How can an antibody cover a surface where charged groups, greasy side chains and exposed backbone lie side by side? The site on this bacterial transporter poses that problem, combining a helical stretch of acidic, basic and hydrophobic residues with a loop rich in amides. Whatever the binder buries there gives up its contact with water and needs a suitable partner in return.

The target sequence is: MNSQANNPLHGVTLEKMLVALVDYYGWIGLGNLIRINCFNKDPSIKSSLKFLRKTPWARMQVEQLYLDSVNKPNFVQPNQVSGS

The starting antibody variable domains are: VH: EVQLQESGPSLVKPSQTLSLTCSVTGDSITSQTWSWIRKFPGNKLEYMGYINSDGSATYHPSLKSRISITRDTSKNQYYLQLNSVTTEDTATYYCASGSLAVWGAGTTVTVSS VL: DIVLTQSPATLSVTPGDSVSLSCRASQSVSESLHWYQQKSHESPRLLIKYASTSFSGIPSRFSGSGSGTDFTLSINSVETEDFGMYFCQQPLESPRTFGGGTKLEIK

Modelled complex:
Amino acid sequence: MNSQANNPLHGVTLEKMLVALVDYYGWIGLGNLIRINCFNKDPSIKSSLKFLRKTPWARMQVEQLYLDSVNKPNFVQPNQVSGS
Amino acid sequence: EVQLQESGPSLVKPSQTLSLTCSVTGDSITSQTWSWIRKFPGNKLEYMGYINSDGSATYHPSLKSRISITRDTSKNQYYLQLNSVTTEDTATYYCASGSLAVWGAGTTVTVSS
Amino acid sequence: DIVLTQSPATLSVTPGDSVSLSCRASQSVSESLHWYQQKSHESPRLLIKYASTSFSGIPSRFSGSGSGTDFTLSINSVETEDFGMYFCQQPLESPRTFGGGTKLEIK
């Protein structure tokens, strides 16, 4: 597992990751890449976050997909959460 | 540098099929999603649909019965096919990257007798 | 369908003025709201993603704010090259939709 101190996930909330992935892949594309029901049946940011916060294995797949996506052409990373 | 260019007819008769090609350079067609958007007279934009990296496509529900988006990976091109056009399909058609960061120049298509 | 309502429809300004353009969504789109500029005879140009993230190469006078349903594009000290159409766009919910646009024109 990647440490938060040394990876592109640092300062990026789960919500921001999900918003960026949905923007890039669409809900259908995301559901094809990560096979979980909340991406395929009546998907929403709210319902997906609720599921992912409770489900470490699914969250890890989302985080890994985000890491795999940051260097793709025209992928735009959201602003990181400011703070110390 | 990713570049997109539309090609196809500028005039199509009602009831015919509109077919457009988007040629992509600077990236593989399989690397991301690719979109078709149109702008109607009066500056209204419509997101028509997109093709995923795996070749599956997603369409605007209002167009689903008559739209097809496909690709040819060997030519690095993707295509729009819109069946049974009417004068209401007169628009400027754009291809764009799926994130809409890069757009083609656009091609104006008029549907008229 | 998520409707994006842009106001005003037309904004007449003198170069050097600062302006704000509004986009309201019919339901929450979280931060998934993007801004585009389209000048006459040109393709749309991405300005801002995720409500507030400036795209590469965009002048710092363009900024975005908002979350949920209310979003603003701000242009600090409008320059002559900024006149044209501005669109907001949401890709979060199917179908993906655009706002109706704001025309920024010279007074």

All structures here, and all gains or losses in binding, come from computation rather than experiment. Numbering runs sequentially along each chain. Antibody residues are marked heavy or light, and all others belong to the target. Each variant is compared with the baseline, the best design up to that point, which begins as the starting antibody.

What does light P91D do to the baseline? It is predicted to weaken binding greatly. The proline, in the third light-chain loop, rests against the target's D23, and the aspartate variant cannot be placed reliably on the target. A likely reason is that the change sets a negative charge beside another, while also removing a ring that restrains the loop.

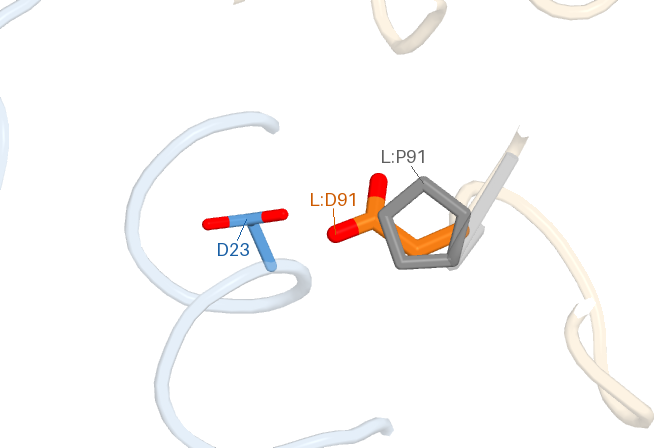
Light P91D, laid onto the baseline pose, is shown near the target's D23, with the old side chain gray, the new one orange and target residues blue. In every panel, a dashed line is a polar contact in that particular model; the discussion ignores those that don't recur across predictions.

How do light Y50L and light E93S fare together? The pair brings a large predicted loss. Light Y50, in the second light-chain loop, spans both parts of the site: it lies against helical V19, A20 and D23 and against loop residues V76, Q77 and P78, hydrogen bonding to the V76 backbone. Light E93 only grazes S44. The variant has no dependable pose, and although the tyrosine is the stronger suspect, this pair alone cannot assign the blame.

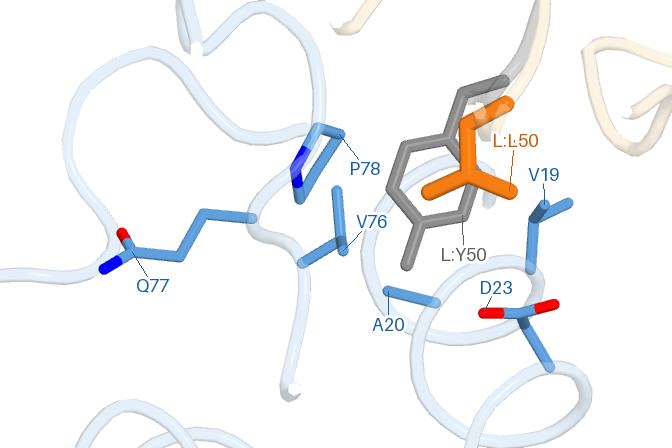
Light Y50L is shown with the target's V19, A20, D23, V76, Q77 and P78.

What about light Y50D? By the model, this variant is far less likely to bind, and its position on the target is uncertain. Aspartate is much shorter than tyrosine and probably cannot bridge helix and loop. It would also bring a negative charge close to D23 and to the nonpolar V19, A20 and V76.

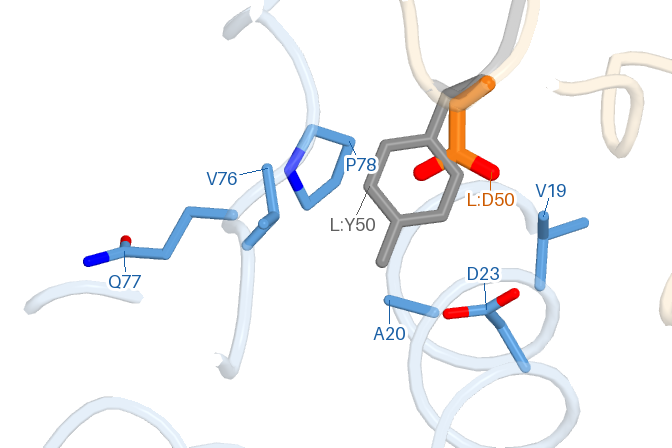
Light Y50D, laid onto the baseline pose, is shown with the target's V19, A20, D23, V76, Q77 and P78.

What follows from combining light Y50R with light L92M? Binding is predicted to diminish sharply. Besides the tyrosine, the variant replaces a leucine that touches I45 and hydrogen bonds through its backbone to W27. No trustworthy pose emerges. Arginine might in principle pair with D23, but a flexible, charged chain is plausibly a poor substitute for an aromatic ring. The methionine's share of the loss is unknown.

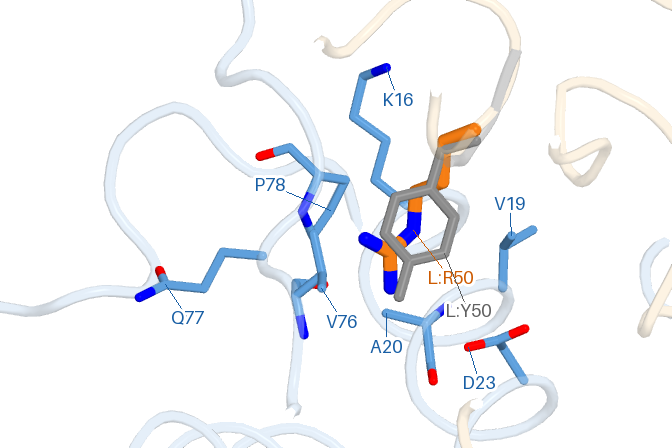
Light Y50R, laid onto the baseline pose, is shown with the target's K16, V19, A20, D23, V76, Q77 and P78.

How does the target receive heavy T33K? The change is predicted to weaken binding. The threonine, in the first heavy-chain loop, hydrogen bonds to the Y24 backbone and leans on Y25. Lysine hydrogen bonds to the backbone of both D23 and Y24 and touches Y25 and G26, so the contacts alone do not explain the loss. One possibility is that backbone partners fail to repay the cost of taking a charged group out of water.

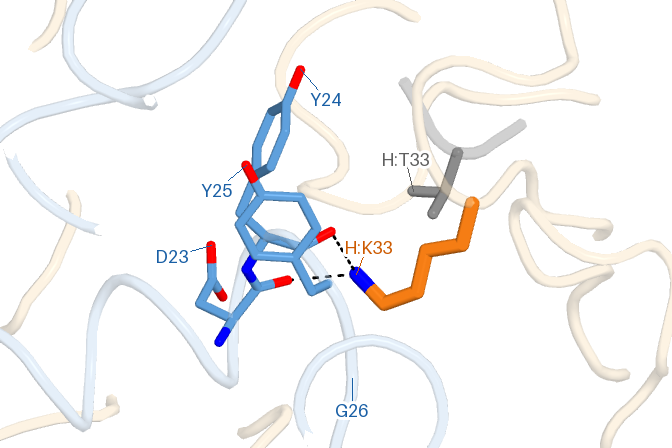
Heavy T33K is shown with the target's D23, Y24, Y25 and G26.

What does light Y50L do on its own? It gives a large predicted loss, again without a reliable pose, so this change can ruin the prediction with no help from light E93S. Leucine keeps hydrophobic character but lacks the flat ring and the hydroxyl. Taken with the aspartate and arginine variants, this suggests that the position depends on tyrosine's shape and reach across helix and loop.

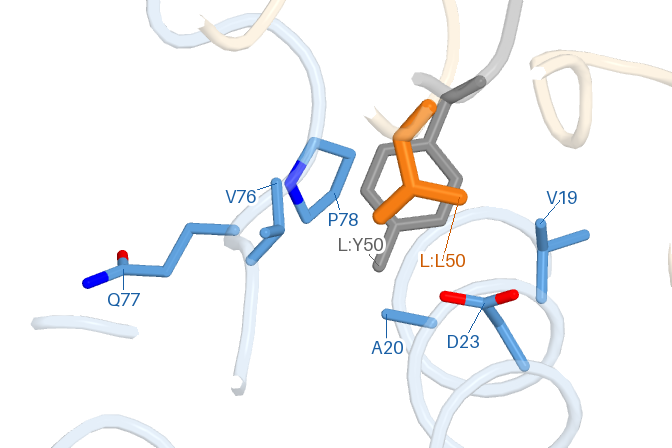
Light Y50L is shown with the target's V19, A20, D23, V76, Q77 and P78.

Where does light R96N leave the design? The model makes it much less likely to bind. The arginine, in the third light-chain loop, only brushes V22, D23 and G26, and such faint contacts do not account for the variant's failure to settle on the target. Charge may do so: attraction to D23 can act at some distance, and the short, neutral asparagine gives it up.

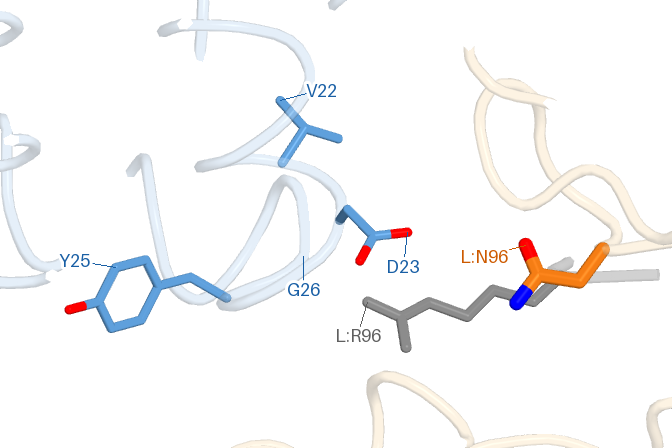
Light R96N is shown with the target's V22, D23, Y25 and G26.

What happens when heavy G98E accompanies light P91D? Together they are predicted to weaken binding severely, and no convincing complex forms. Heavy G98, in the third heavy-chain loop, skims D23, so both changes put acids near that same aspartate. Repulsion is a reasonable inference, but light P91D already causes a large predicted loss alone, leaving the glutamate's effect unresolved.

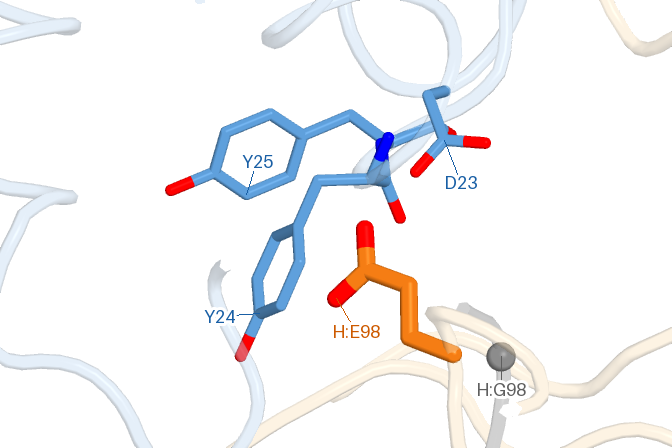
Heavy G98E, laid onto the baseline pose, is shown with the target's D23, Y24 and Y25.

How does heavy S99L compare with the baseline? The result is a steep predicted loss. The serine sits in the third heavy-chain loop, just within reach of D23, Y24 and N74, where the target's helix and loop come together. With leucine, the model cannot locate the antibody with any certainty. The space may be too narrow for a branched side chain of that size.

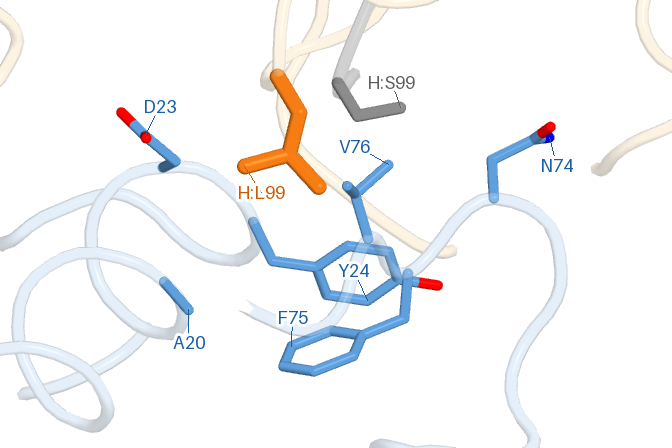
Heavy S99L is shown with the target's A20, D23, Y24, N74, F75 and V76.

What is the effect of heavy T33I? It is predicted to strengthen binding, and the variant becomes the baseline. Threonine's hydrogen bond to the Y24 backbone disappears, while isoleucine lies against both Y24 and Y25. Elsewhere, light R96 gains a hydrogen bond to the V22 backbone. Isoleucine keeps threonine's branched shape and adds nonpolar surface, which appears to suit these aromatic neighbors better than either a hydroxyl or lysine's charge.

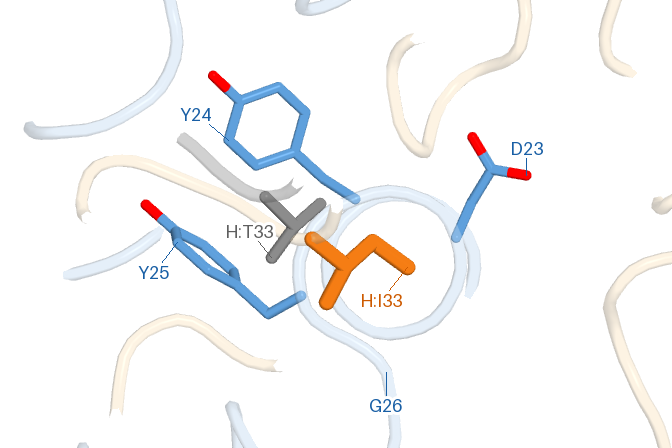
Heavy T33I is shown with the target's D23, Y24, Y25 and G26.

What comes of pairing heavy S99A with light R96K? The two are predicted to boost binding greatly, and both are carried forward. In the baseline they are made from, heavy S99 hydrogen bonds to the N74 backbone, and light R96 to the backbone of V22 and D23. Afterward, the alanine touches V76 and makes a backbone-to-backbone hydrogen bond with D23, while the lysine forms a salt bridge with D23.

The surroundings adjust too. Heavy V2 meets N74, and heavy I33 gains contact with D23 and a backbone hydrogen bond with Y24. Light K49 loses its salt bridge to D23, light Y50 leaves A20, and heavy D54 loses a hydrogen bond to the target's N32. Neither change can take the credit separately, but the result fits the earlier suggestions of little room at heavy 99 and a need for positive charge at light 96.

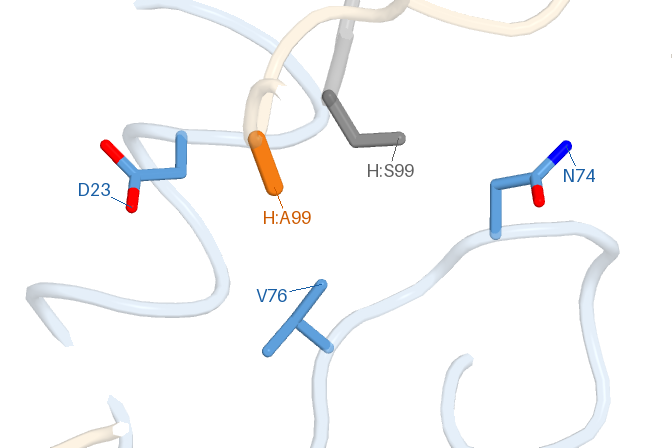
Heavy S99A is shown with the target's D23, N74 and V76.

How do heavy S56L and heavy G98Y perform together? This variant is far less likely to bind, by the model, and lacks a credible pose. The serine, in the second heavy-chain loop, has only glancing contact with I28, as the glycine does with D23. Both replacements add bulk. Tyrosine could crowd the target's helix or disturb a backbone shape that relies on glycine, though the leucine may also contribute.

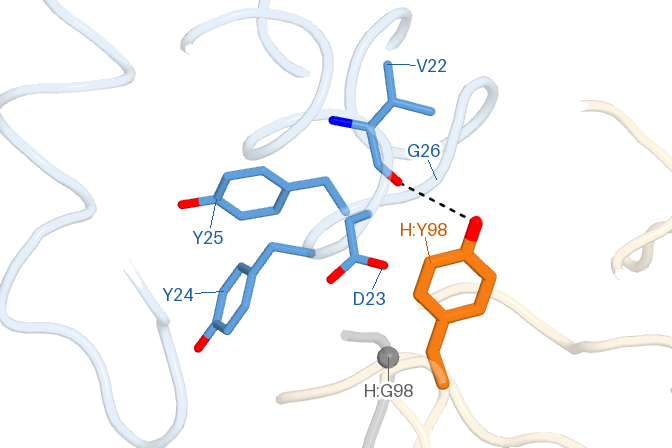
Heavy G98Y is shown with the target's V22, D23, Y24, Y25 and G26.

What do light K49E and light S52N contribute? Predicted binding stays about the same, so the baseline stands. Light K49, a framework residue, contacts V76 and hydrogen bonds to the Q77 backbone, whereas glutamate only skims V76, Q77, P78 and Q80. Light S52 grazes N79, and asparagine makes no lasting contact. Heavy D27 gains a hydrogen bond to N74, while heavy A99 loses its backbone bond to D23 and light L46 leaves V76. The charge reversal may be tolerated because light K96 now supplies the partner for D23.

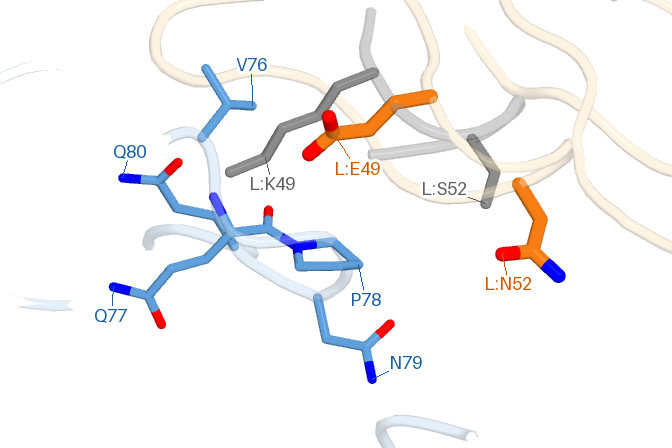
Light K49E and light S52N are shown with the target's V76, Q77, P78, N79 and Q80.

How does heavy V102F affect the design? It brings a predicted gain and joins the baseline. Both valine and phenylalanine, at the end of the third heavy-chain loop, rest against N74, but the ring plausibly offers the flat amide a broader surface. Heavy D27 gains a hydrogen bond to N74, and light T53 gains one to the P78 backbone. Heavy A99 gives up its backbone bond to D23, and light L46 and light K49 lose contact with V76, so the benefit may reflect a resettling of the target's loop.

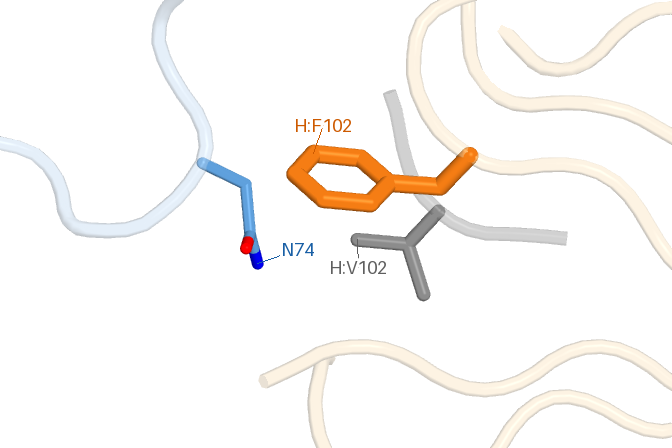
Heavy V102F is shown with the target's N74.

What does light S32R do? It is predicted to diminish binding markedly. The serine, in the first light-chain loop, is at the edge of contact with E15 and V19. Arginine forms a salt bridge with E15 and presses against V19 and I45, while heavy S97 reaches N74, light K49 regains V76, and light Y50 hydrogen bonds to D23. Against that, the hydrogen bonds from light S30 to E15 and from heavy D27 to N74 vanish, as does the contact of heavy I33 with D23. This exchange does not readily explain so large a loss, though the bulky arginine may displace a better overall fit.

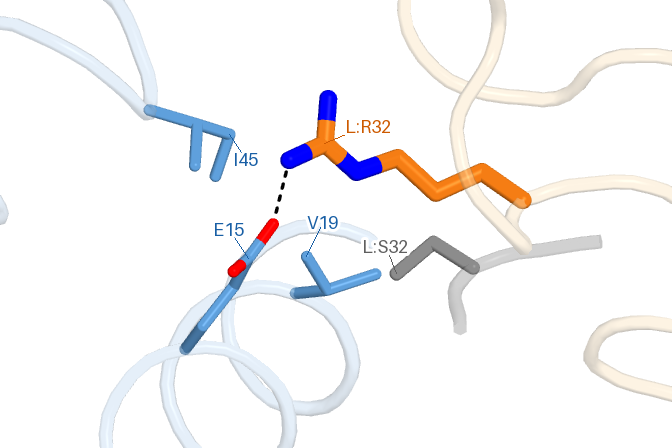
Light S32R is shown with the target's E15, V19 and I45.

And light S54G? It leaves predicted binding essentially unchanged and is not kept. The serine, in the second light-chain loop, hydrogen bonds through its backbone to Q80. Glycine only brushes Q80, V81 and S82, while light T53 picks up contact with V81. This edge of the interface seems able to trade one modest contact for another.

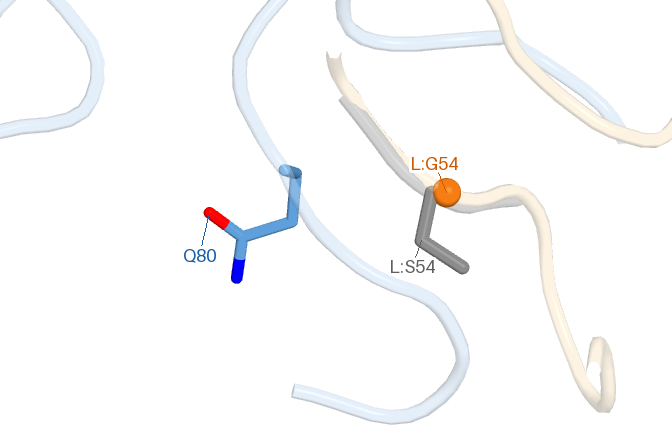
Light S54G is shown with the target's Q80.

The best design overall carries heavy T33I, heavy S99A, heavy V102F and light R96K. It has a confidently modelled interface and is predicted to bind far more strongly than the starting antibody.

Its sequences are: VH: EVQLQESGPSLVKPSQTLSLTCSVTGDSITSQIWSWIRKFPGNKLEYMGYINSDGSATYHPSLKSRISITRDTSKNQYYLQLNSVTTEDTATYYCASGALAFWGAGTTVTVSS VL: DIVLTQSPATLSVTPGDSVSLSCRASQSVSESLHWYQQKSHESPRLLIKYASTSFSGIPSRFSGSGSGTDFTLSINSVETEDFGMYFCQQPLESPKTFGGGTKLEIK

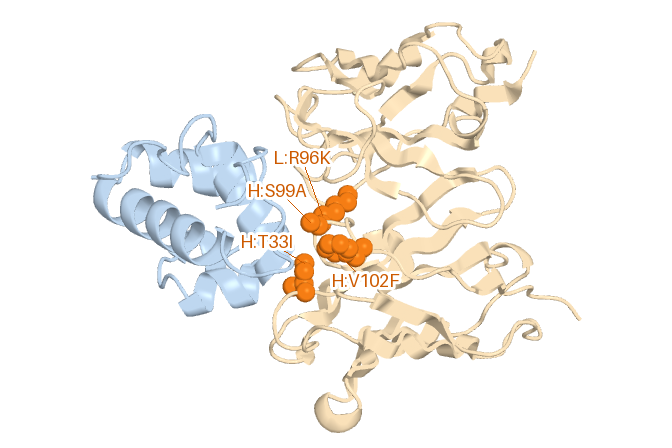
The whole final complex is shown with the target pale blue, the binder pale orange and the side chains that differ from the start as orange spheres.

What, then, does this target want from a binder? The predictions favor an interface centered on D23, with a positive partner at light 96, where lysine makes the salt bridge. They favor tyrosine at light 50, which in the final design spans K16, V19 and P78, and proline at light 91 against V19. On the heavy chain they favor a branched, nonpolar residue at 33 beside the Y24 region, small residues at 98 and 99, and an aromatic ring at 102 against N74. Around this core, light S30 and light E31 provide polar partners for E15 and K16, and light L92 covers I45, while light 49, 52 and 54 appear more forgiving.

The predictions argue against acids close to D23, replacing light Y50, removing the charge at light 96, lysine at heavy 33, and bulk at heavy 99 or light 32, with bulk at heavy 98 also suspect. They favor side chains that fit the available space and match their neighbors' chemistry, since an added hydrogen bond or salt bridge can still accompany a predicted loss.